Student: A histidine sits on a strand at this site, with leucines nearby. It belongs to the target, a HIT family protein from Pseudomonas: MKIDPAFILHETEHWQLNHHLASRLPGYLMLGAKTPAHSLAHMPPAALAELGGLMAMTQRVMEAHLHPKWLYISRYGHMPGLPLHFHFIPVYDWVEQLFWRDERYRVLQ

The binder is a nanobody, numbered straight along its chain, and it starts as: QVQLQESGGGLVQAGGSLRLSCAASGNLSRFLIVGWYRQAPGKEREFVAAISVFGSTKYADSVKGRFTISRDNAKNTVYLQMNSLKPEDTAVYYCASVGYDYWGQGTQVTVSS

Backbone model:
């Protein structure tokens, strides 16, 4: 799926950081690999070398600008045809009640 | 609530320049990406330019090299510098929070030949 360039916050040689295209949750970010690999085990070493620092920088920016109560970083593997990507999901006070009422999130508690 | 307000539109001759401003009523830093879109009569709204909190900029091909987006954190404002304007650039220009779906009211830019 082609990402609207307006949604891209930052890019590196191996990764793209963009706002979620469909979510109404402000600040819901996606960090996606530029390679077609679908597993971390198959990622090029150069891409893996960028990953930890990039995740940390993403979290620092979200904390500084969004002030979420907490942040979930999740990798879901159920979307065929998409490159490997991480979800950066901010939880605000008002969103927390909605998340914890949803049975799909009980495993995260 | 936070509102986005555009200013700086007007009438200009082809080849001229304008600078549009997008000011937030609240703290602009809440918006991770701010962008400009435009809509000419009878056309769909189209992307023009965007800037992120990382300073990353993106431009539509039709404006690349002529338009520059920038952010002034001290003034809580995002700017669109439009140079070498063409009649095709005539449109209502909107400032928006990309991903958050907050939009300004729009400012008219008219480029005469």
């Amino acid at each position: 799926m082609k990402i609207d360039p307006a949604f891209i916050l930052h890019e590196t040689e191996h990764w793209q950081l963009n706002h979620h295209l469909a979510s109404r949750l402000p600040g819901y970010l996606m960090l996606g690999a530029k390679t077609p690999a679908h597993s971390l085990a198959h990622m090029p070493p150069a891409a893996l070398a960028e990953l930890g620092g990039l995740m940390a920088m993403t979290q620092r920016v979200m904390e500084a600008h969004l002030h979420p109560k907490w942040l979930y970083i999740s990798r879901y593997g159920h979307m065929p045809g998409l490159p490997l990507h991480f979800h950066f999901i901010p939880v605000y006070d008002w969103v927390e009640q909605l998340f914890w009422r949803d049975e799909r999130y009980r495993v995260l508690q | 609530q936070v509102q986005l307000q555009e200013s700086g539109g007007g009438l200009v001759q082809a080849g001229g320049s304008l600078r549009l401003s997008c000011a937030a009523s609240g703290n602009l830093s809440r918006f991770l990406i701010v962008g400009w879109y435009r809509q000419a009569p009878g056309k769909e709204r189209e992307f023009v330019a965007a800037i992120s909190v990382f300073g990353s900029t993106k431009y539509a091909d039709s404006v690349k090299g002529r338009f520059t987006i920038s952010r002034d954190n001290a003034k809580n404002t995002v700017y669109l510098q439009m140079n070498s304007l063409k009649p095709e650039d005539t449109a209502v220009y909107y400032c928006a929070s990309v991903g958050y779906d907050y939009w300004g009211q729009g400012t008219q830019v008219t480029v005469s030949s």

Tutor: That histidine is the target's His19. Every structure and outcome we discuss is a model's prediction, and none comes from experiment.

Student: The first step puts glutamine in place of Arg30, in the binder's CDR1. Is binding preserved?

Tutor: Yes, essentially preserved, the model predicts. Either side chain only grazes the target's His65 and Leu66, so the charge seems to contribute little. The starting design remains the running best.

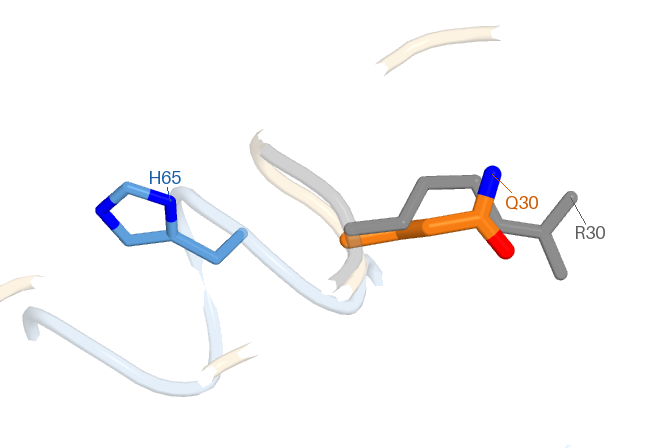
Glutamine in place of Arg30 near His65, with the old side chain gray, the new one orange and target residues blue. In every panel, a dashed line is a polar contact in that particular model; some don't hold up in repeat predictions, and the text doesn't count them.

Student: Does it help or harm to put histidine in place of Phe54 and tyrosine in place of Ser56, in CDR2, with leucine in place of Gly99 in CDR3?

Tutor: It harms predicted binding greatly, and the variant has no reliable placement. Phe54 lies against the target's Leu9, His10, Leu17, Met57 and Val61, while Ser56 and Gly99 make only glancing contact. A polar ring may suit that greasy patch poorly, but either bulkier newcomer could also be responsible.

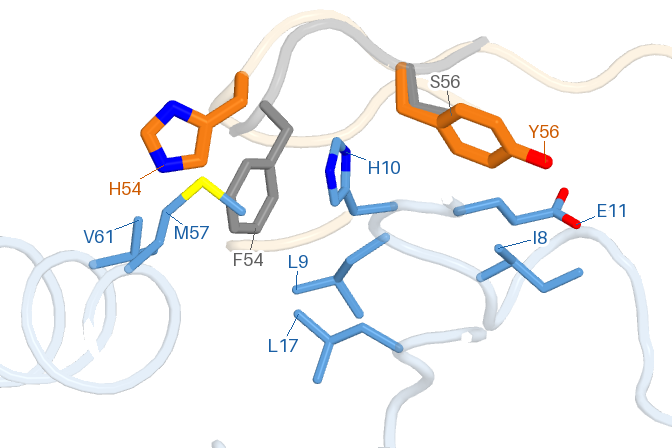
Histidine at 54 and tyrosine at 56, laid onto the earlier pose near target Leu9, His10, Met57 and Val61.

Student: What's the verdict on histidine in place of Lys58, in CDR2?

Tutor: Indifferent: no real change in predicted binding. Histidine keeps the contacts with target Pro5 and Ile8 but gives up the salt bridge to Glu11, which therefore looks dispensable.

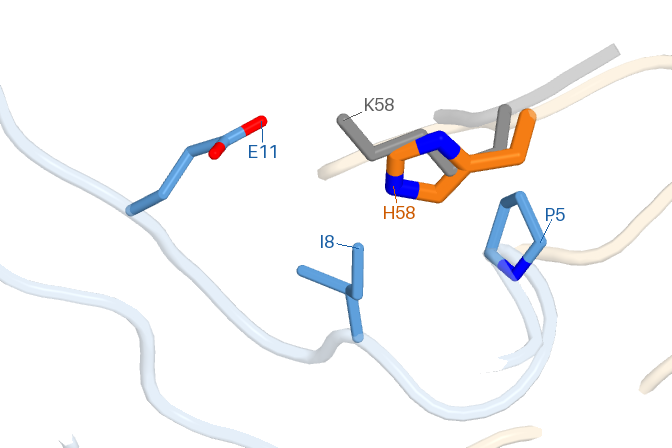
Histidine in place of Lys58, with target Pro5, Ile8 and Glu11.

Student: Is affinity gained or lost with threonine in place of Ile33 in CDR1, threonine in place of Ser56 and asparagine in place of Lys58?

Tutor: It's gained, by prediction, and this becomes the running best. Ile33 leaned on target Phe7 and Leu9, whereas Thr33 hydrogen-bonds to His19. Thr56 bonds to the target backbone at Leu9, and Asn58 at Pro5. Small polar groups plausibly satisfy exposed partners there, though no single substitution can take the credit.

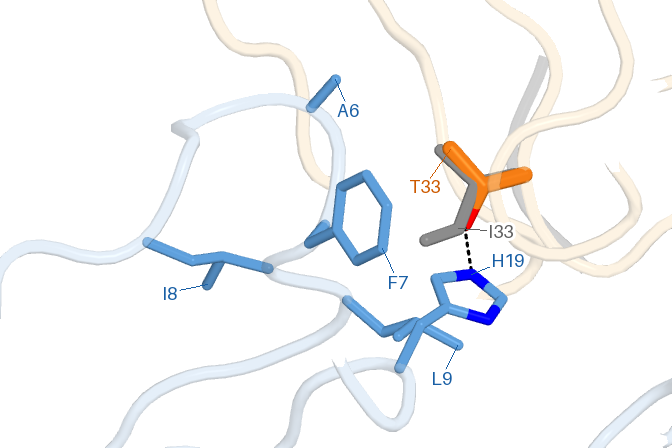
Threonine in place of Ile33, with target Phe7, Leu9 and His19.

Student: Is binding preserved with glutamine in place of Arg30 plus, in CDR3, threonine in place of Val98 and tyrosine in place of Gly99?

Tutor: Essentially, yes, in the prediction. Gln30 stays peripheral. Thr98 trades contact with target Ala6 and Phe7 for a hydrogen bond to Asp4, and Tyr99 adds backbone bonds from Ser23 to Leu25. But the binder's Thr33 loses its His19 bond and Leu32 loses some packing, so gains and losses may cancel.

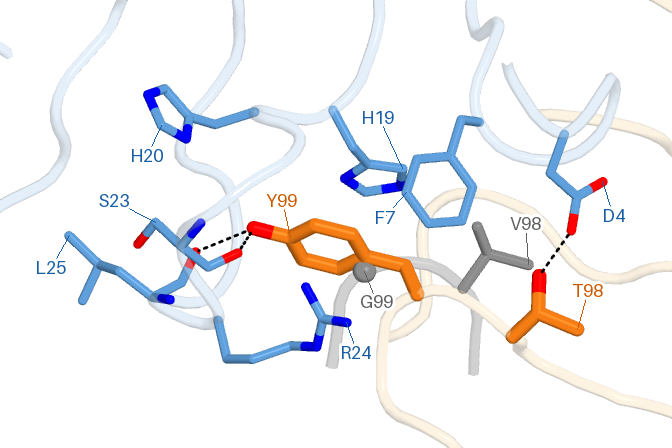
Tyrosine at 99 and threonine at 98, with target Asp4, Phe7, Ser23 and Arg24.

Student: Does leucine in place of Phe54 help or harm?

Tutor: Neither, really, as modelled. Leucine keeps the target's His10, Met57 and Val61 and lets go of Leu9 and Leu17. The ring appears unnecessary, but the running best keeps it.

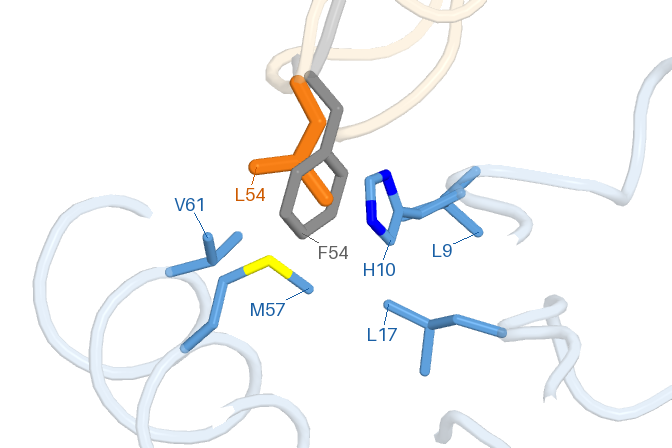
Leucine in place of Phe54, with target His10, Met57 and Val61.

Student: And the verdict on alanine in place of Gly99?

Tutor: Indifferent, with predicted binding about level. The added methyl rests against target Phe7 and His19, which glycine only brushes. There seems to be room for it, but no reward.

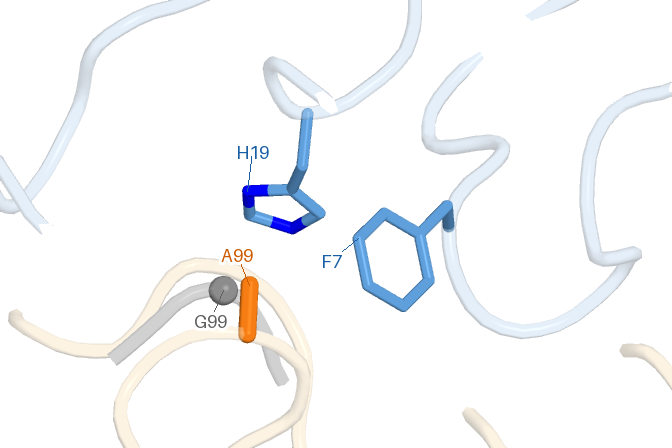
Alanine in place of Gly99, with target Phe7 and His19.

Student: In CDR3, do proline in place of Val98 and glycine in place of Asp101 gain or lose affinity?

Tutor: They gain predicted affinity, and both join the running best. Proline covers target Ala6 and Phe7 as valine does, and neither residue at 101 holds a lasting contact. The binder's Ser29 gains a hydrogen bond to target His65, but it also does so in steps that change nothing. The contacts don't explain this gain; loop shape might.

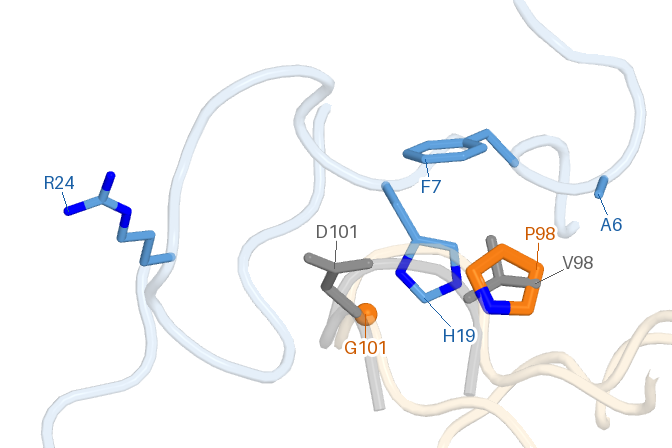
Proline at 98 and glycine at 101, with target Ala6, Phe7 and Arg24.

Student: Is binding preserved with phenylalanine in place of Leu32, in CDR1, and lysine in place of Pro98?

Tutor: No, it's predicted to fall sharply. Leu32 nestles among the target's Leu9, His19, Leu29, His65 and Leu66. Phenylalanine leaves His65 and reaches Gly27, Val61 and Met62, while Lys98 adds a salt bridge to Asp4. The binder's Phe47 and Asn58 lose contacts, so extra bulk at either position may shift the fit.

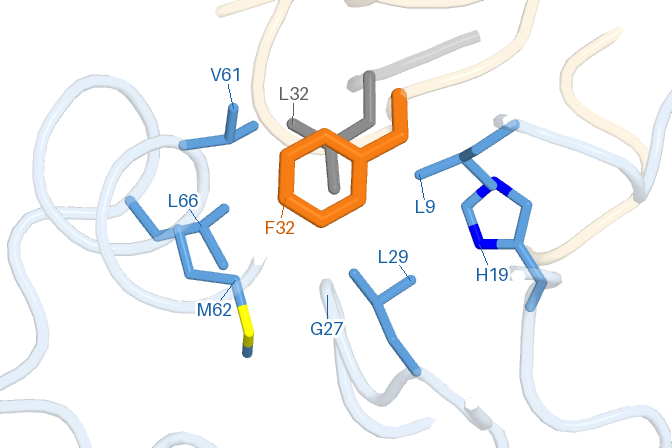
Phenylalanine in place of Leu32, with target Leu9, Leu29, Met62 and Leu66.

Student: On the current running best, does leucine in place of Phe54 help or harm?

Tutor: It helps predicted binding and is carried forward. Leucine again holds target His10, Met57 and Val61. This time the binder's Thr33 gains a bond to the Ala6 backbone and contact with Leu9, while Asn58 loses its bond to Pro5. The same substitution was neutral before CDR3 changed, so its value seems to depend on the rest of the binder.

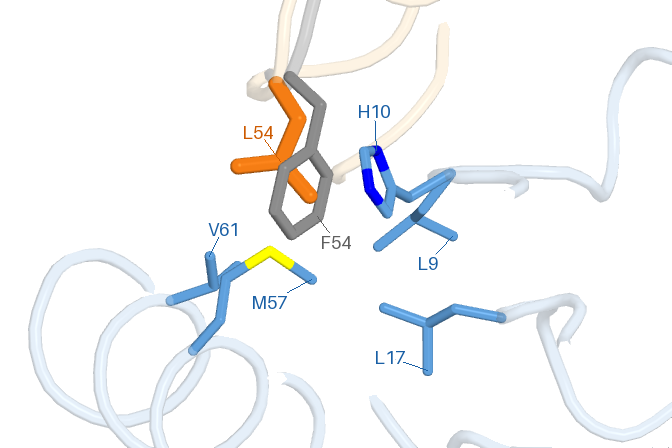
Leucine in place of Phe54, with target Leu9, His10, Met57 and Val61.

Student: What's the verdict on histidine in place of Val53, in CDR2?

Tutor: Unfavorable: much weaker predicted binding, and the model cannot settle on a bound arrangement. Valine sits against the target's His65. A larger, polar ring may not fit there, though there are no new contacts to check that against.

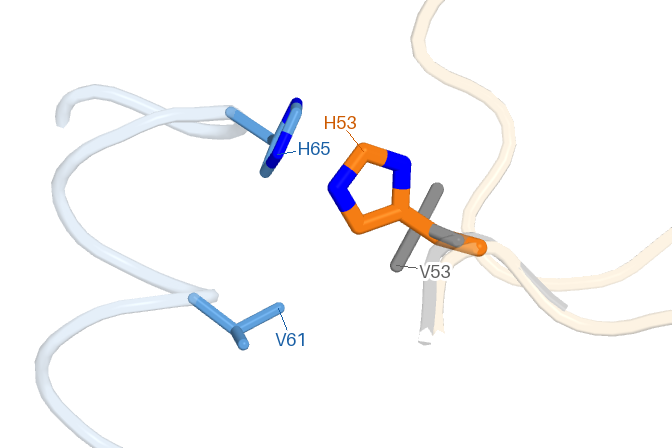
Histidine in place of Val53, with target Val61 and His65.

Student: Is affinity gained or lost with tryptophan in place of Leu32, histidine in place of Asn58 and, in CDR3, serine in place of Tyr100?

Tutor: A great deal is lost, the model says. Tryptophan reaches target Val61 and Met62 but leaves His19 and Leu29, and the binder's Thr33 also loses His19. Serine gives up tyrosine's contact with target Pro26. His58 adds contact with Ile8 and was harmless earlier, so the other two are likelier causes.

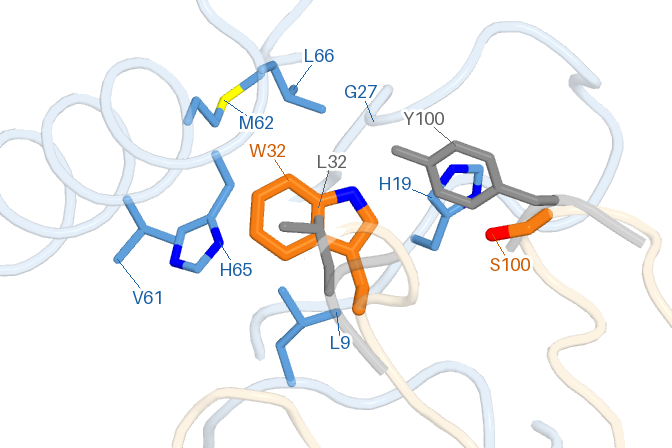
Tryptophan at 32 and serine at 100, with target His19, Val61, Met62 and His65.

Student: Is binding preserved with valine in place of Leu32 and glutamine in place of Asn58?

Tutor: No, predicted binding is greatly reduced. Gln58 still touches target Pro5, but valine only skims His19, apparently too short to reach the leucines. The binder's Phe31 moves against His19, Gly27 and Leu29, and its Ser29 leaves His65, suggesting a rearranged CDR1.

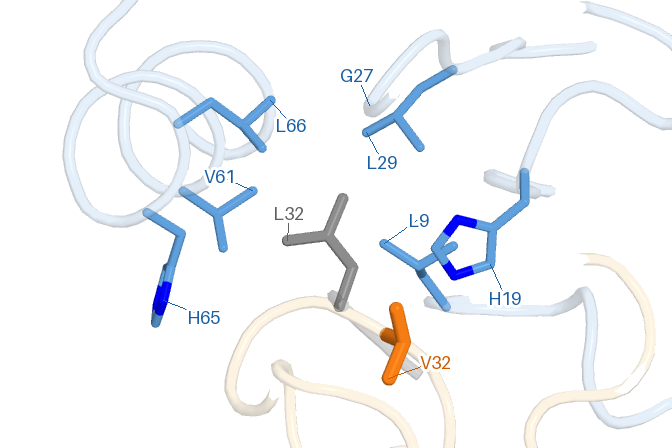
Valine in place of Leu32, with target Leu9, His19, Leu29 and Leu66.

Student: Does phenylalanine in place of Tyr100 help or harm?

Tutor: Neither, by prediction. The ring keeps target Pro26 and adds His19 and Gly27, while the binder's Ser29 loses its bond to His65. The tyrosine hydroxyl looks optional, though Tyr100 stays.

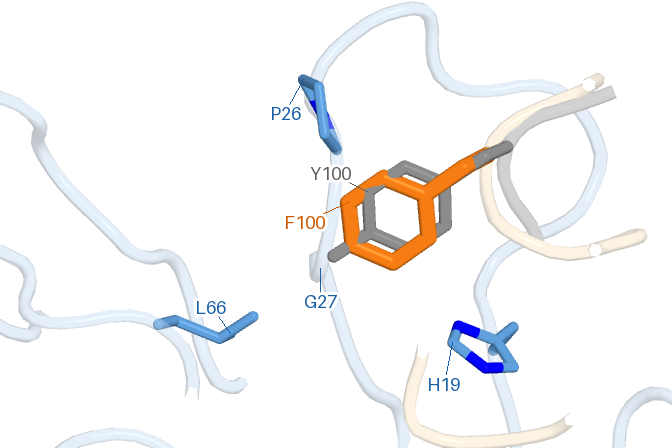
Phenylalanine in place of Tyr100, with target His19, Pro26 and Gly27.

Student: What's the verdict on valine in place of Leu54 with asparagine in place of Thr56?

Tutor: Indifferent: computed binding hardly moves. Valine keeps target His10 but no longer reaches Met57 or Val61. Asparagine bonds to the backbone at Ile8 instead of Leu9 and touches Leu9 and His10, which may compensate.

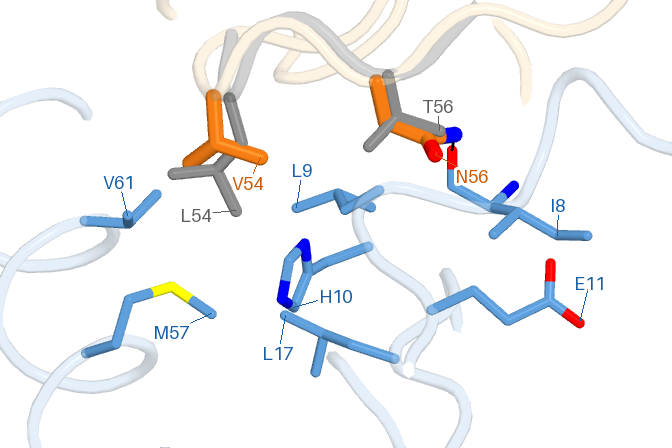
Valine at 54 and asparagine at 56, with target Ile8, Leu9, His10 and Met57.

Student: Do isoleucine in place of Leu32, tryptophan in place of Tyr100 and aspartate in place of Gly101 gain or lose affinity?

Tutor: They lose heavily in predicted affinity. Isoleucine drops target Leu29 and His65, and tryptophan slips off Pro26 without finding another steady partner. Asp101 forms a salt bridge to target Arg24, but that doesn't rescue the combination.

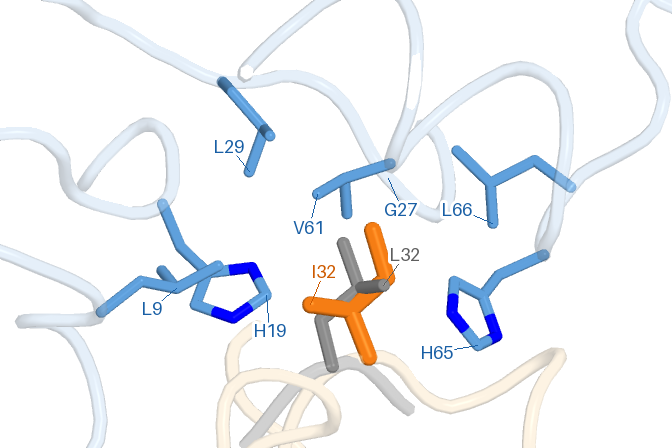
Isoleucine in place of Leu32, with target Leu9, His19, Leu29 and His65.

Student: Is binding preserved with tyrosine in place of Thr33 and leucine in place of Pro98?

Tutor: No, it's expected to be far weaker. Tyrosine spreads over target Ala6, Phe7, Leu9 and His19 but lacks threonine's hydrogen bonds to Ala6 and His19. Leu98 keeps Phe7 and loses Ala6. The binder's Leu32 also leaves His19, so crowding is plausible, from either substitution.

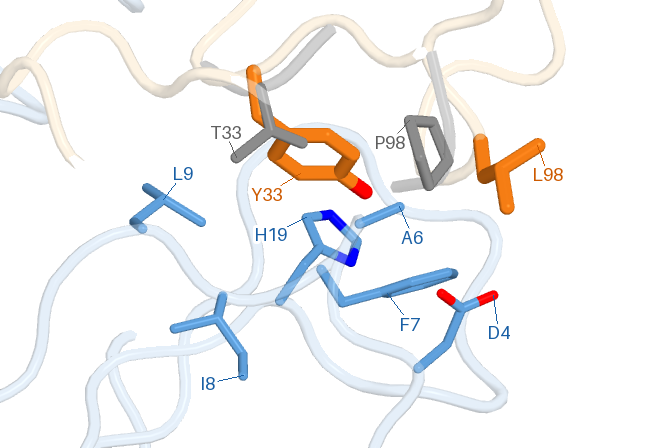
Tyrosine at 33 and leucine at 98, with target Ala6, Phe7, Leu9 and His19.

Student: Does arginine in place of Leu32, with alanine in place of Gly99, help or harm?

Tutor: It harms predicted binding severely. Arginine abandons the pocket and only brushes target His19, as one might expect of a charge among leucines. Ala99 touches target Phe7 and His19, as it did when it was neutral alone, so arginine is the likelier cause.

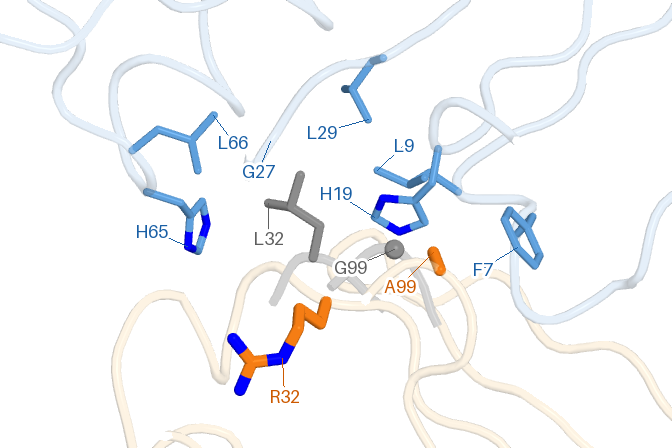
Arginine at 32 and alanine at 99, with target Phe7, His19, Leu29 and Leu66.

Student: What's the verdict on isoleucine in place of Leu32 by itself?

Tutor: Unfavorable: far weaker predicted binding. Isoleucine keeps target Leu9, His19, His65 and Leu66 but misses Leu29. The binder's Thr33 and Ser52 lose their bonds to the target backbone, although Asn58 gains some. The two side chains are isomers, so shape seems decisive: branching next to the backbone may shorten the reach and displace neighbors.

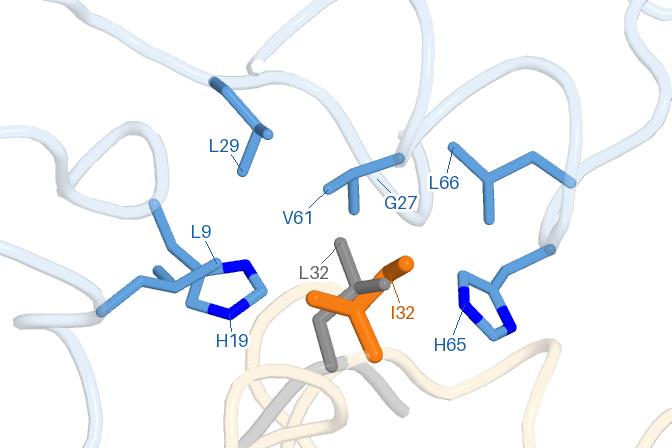
Isoleucine in place of Leu32, with target Leu9, His19, Leu29 and Leu66.

Student: Which design is best overall?

Tutor: The one carrying Thr33, Leu54, Thr56, Asn58, Pro98 and Gly101. It is predicted to bind far better than the start, with moderate confidence in its interface: QVQLQESGGGLVQAGGSLRLSCAASGNLSRFLTVGWYRQAPGKEREFVAAISVLGTTNYADSVKGRFTISRDNAKNTVYLQMNSLKPEDTAVYYCASPGYGYWGQGTQVTVSS

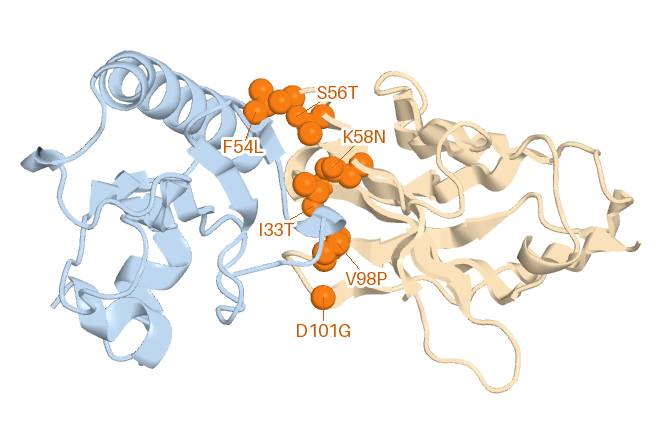
The final complex, target pale blue and binder pale orange, with side chains that differ from the start as orange spheres.

Student: So what does this target want from a binder?

Tutor: Above all, the predictions favor leucine at binder position 32, among the target's Leu9, His19, Leu29, His65 and Leu66. Every variant replacing it fares far worse, though only isoleucine is tested alone.

They favor small polar residues at 33, 52 and 56, bonding to target His19 and the backbone at Ala6 and Leu9. Nonpolar side chains suit the rest: valine at 53 against His65, leucine at 54 against Met57 and Val61, proline at 98 over Ala6 and Phe7, and tyrosine or phenylalanine at 100 beside Pro26. The binder's framework residues Tyr37 and Phe47 cover the target from Asp4 to Ala6. Positions 30 and 58 look tolerant.

The predictions argue against histidine at 53 and, less certainly, against bulky residues at 33 or 98. They also discourage trading a close fit for extra contacts or salt bridges, since neither makes up for a disturbed pocket around position 32.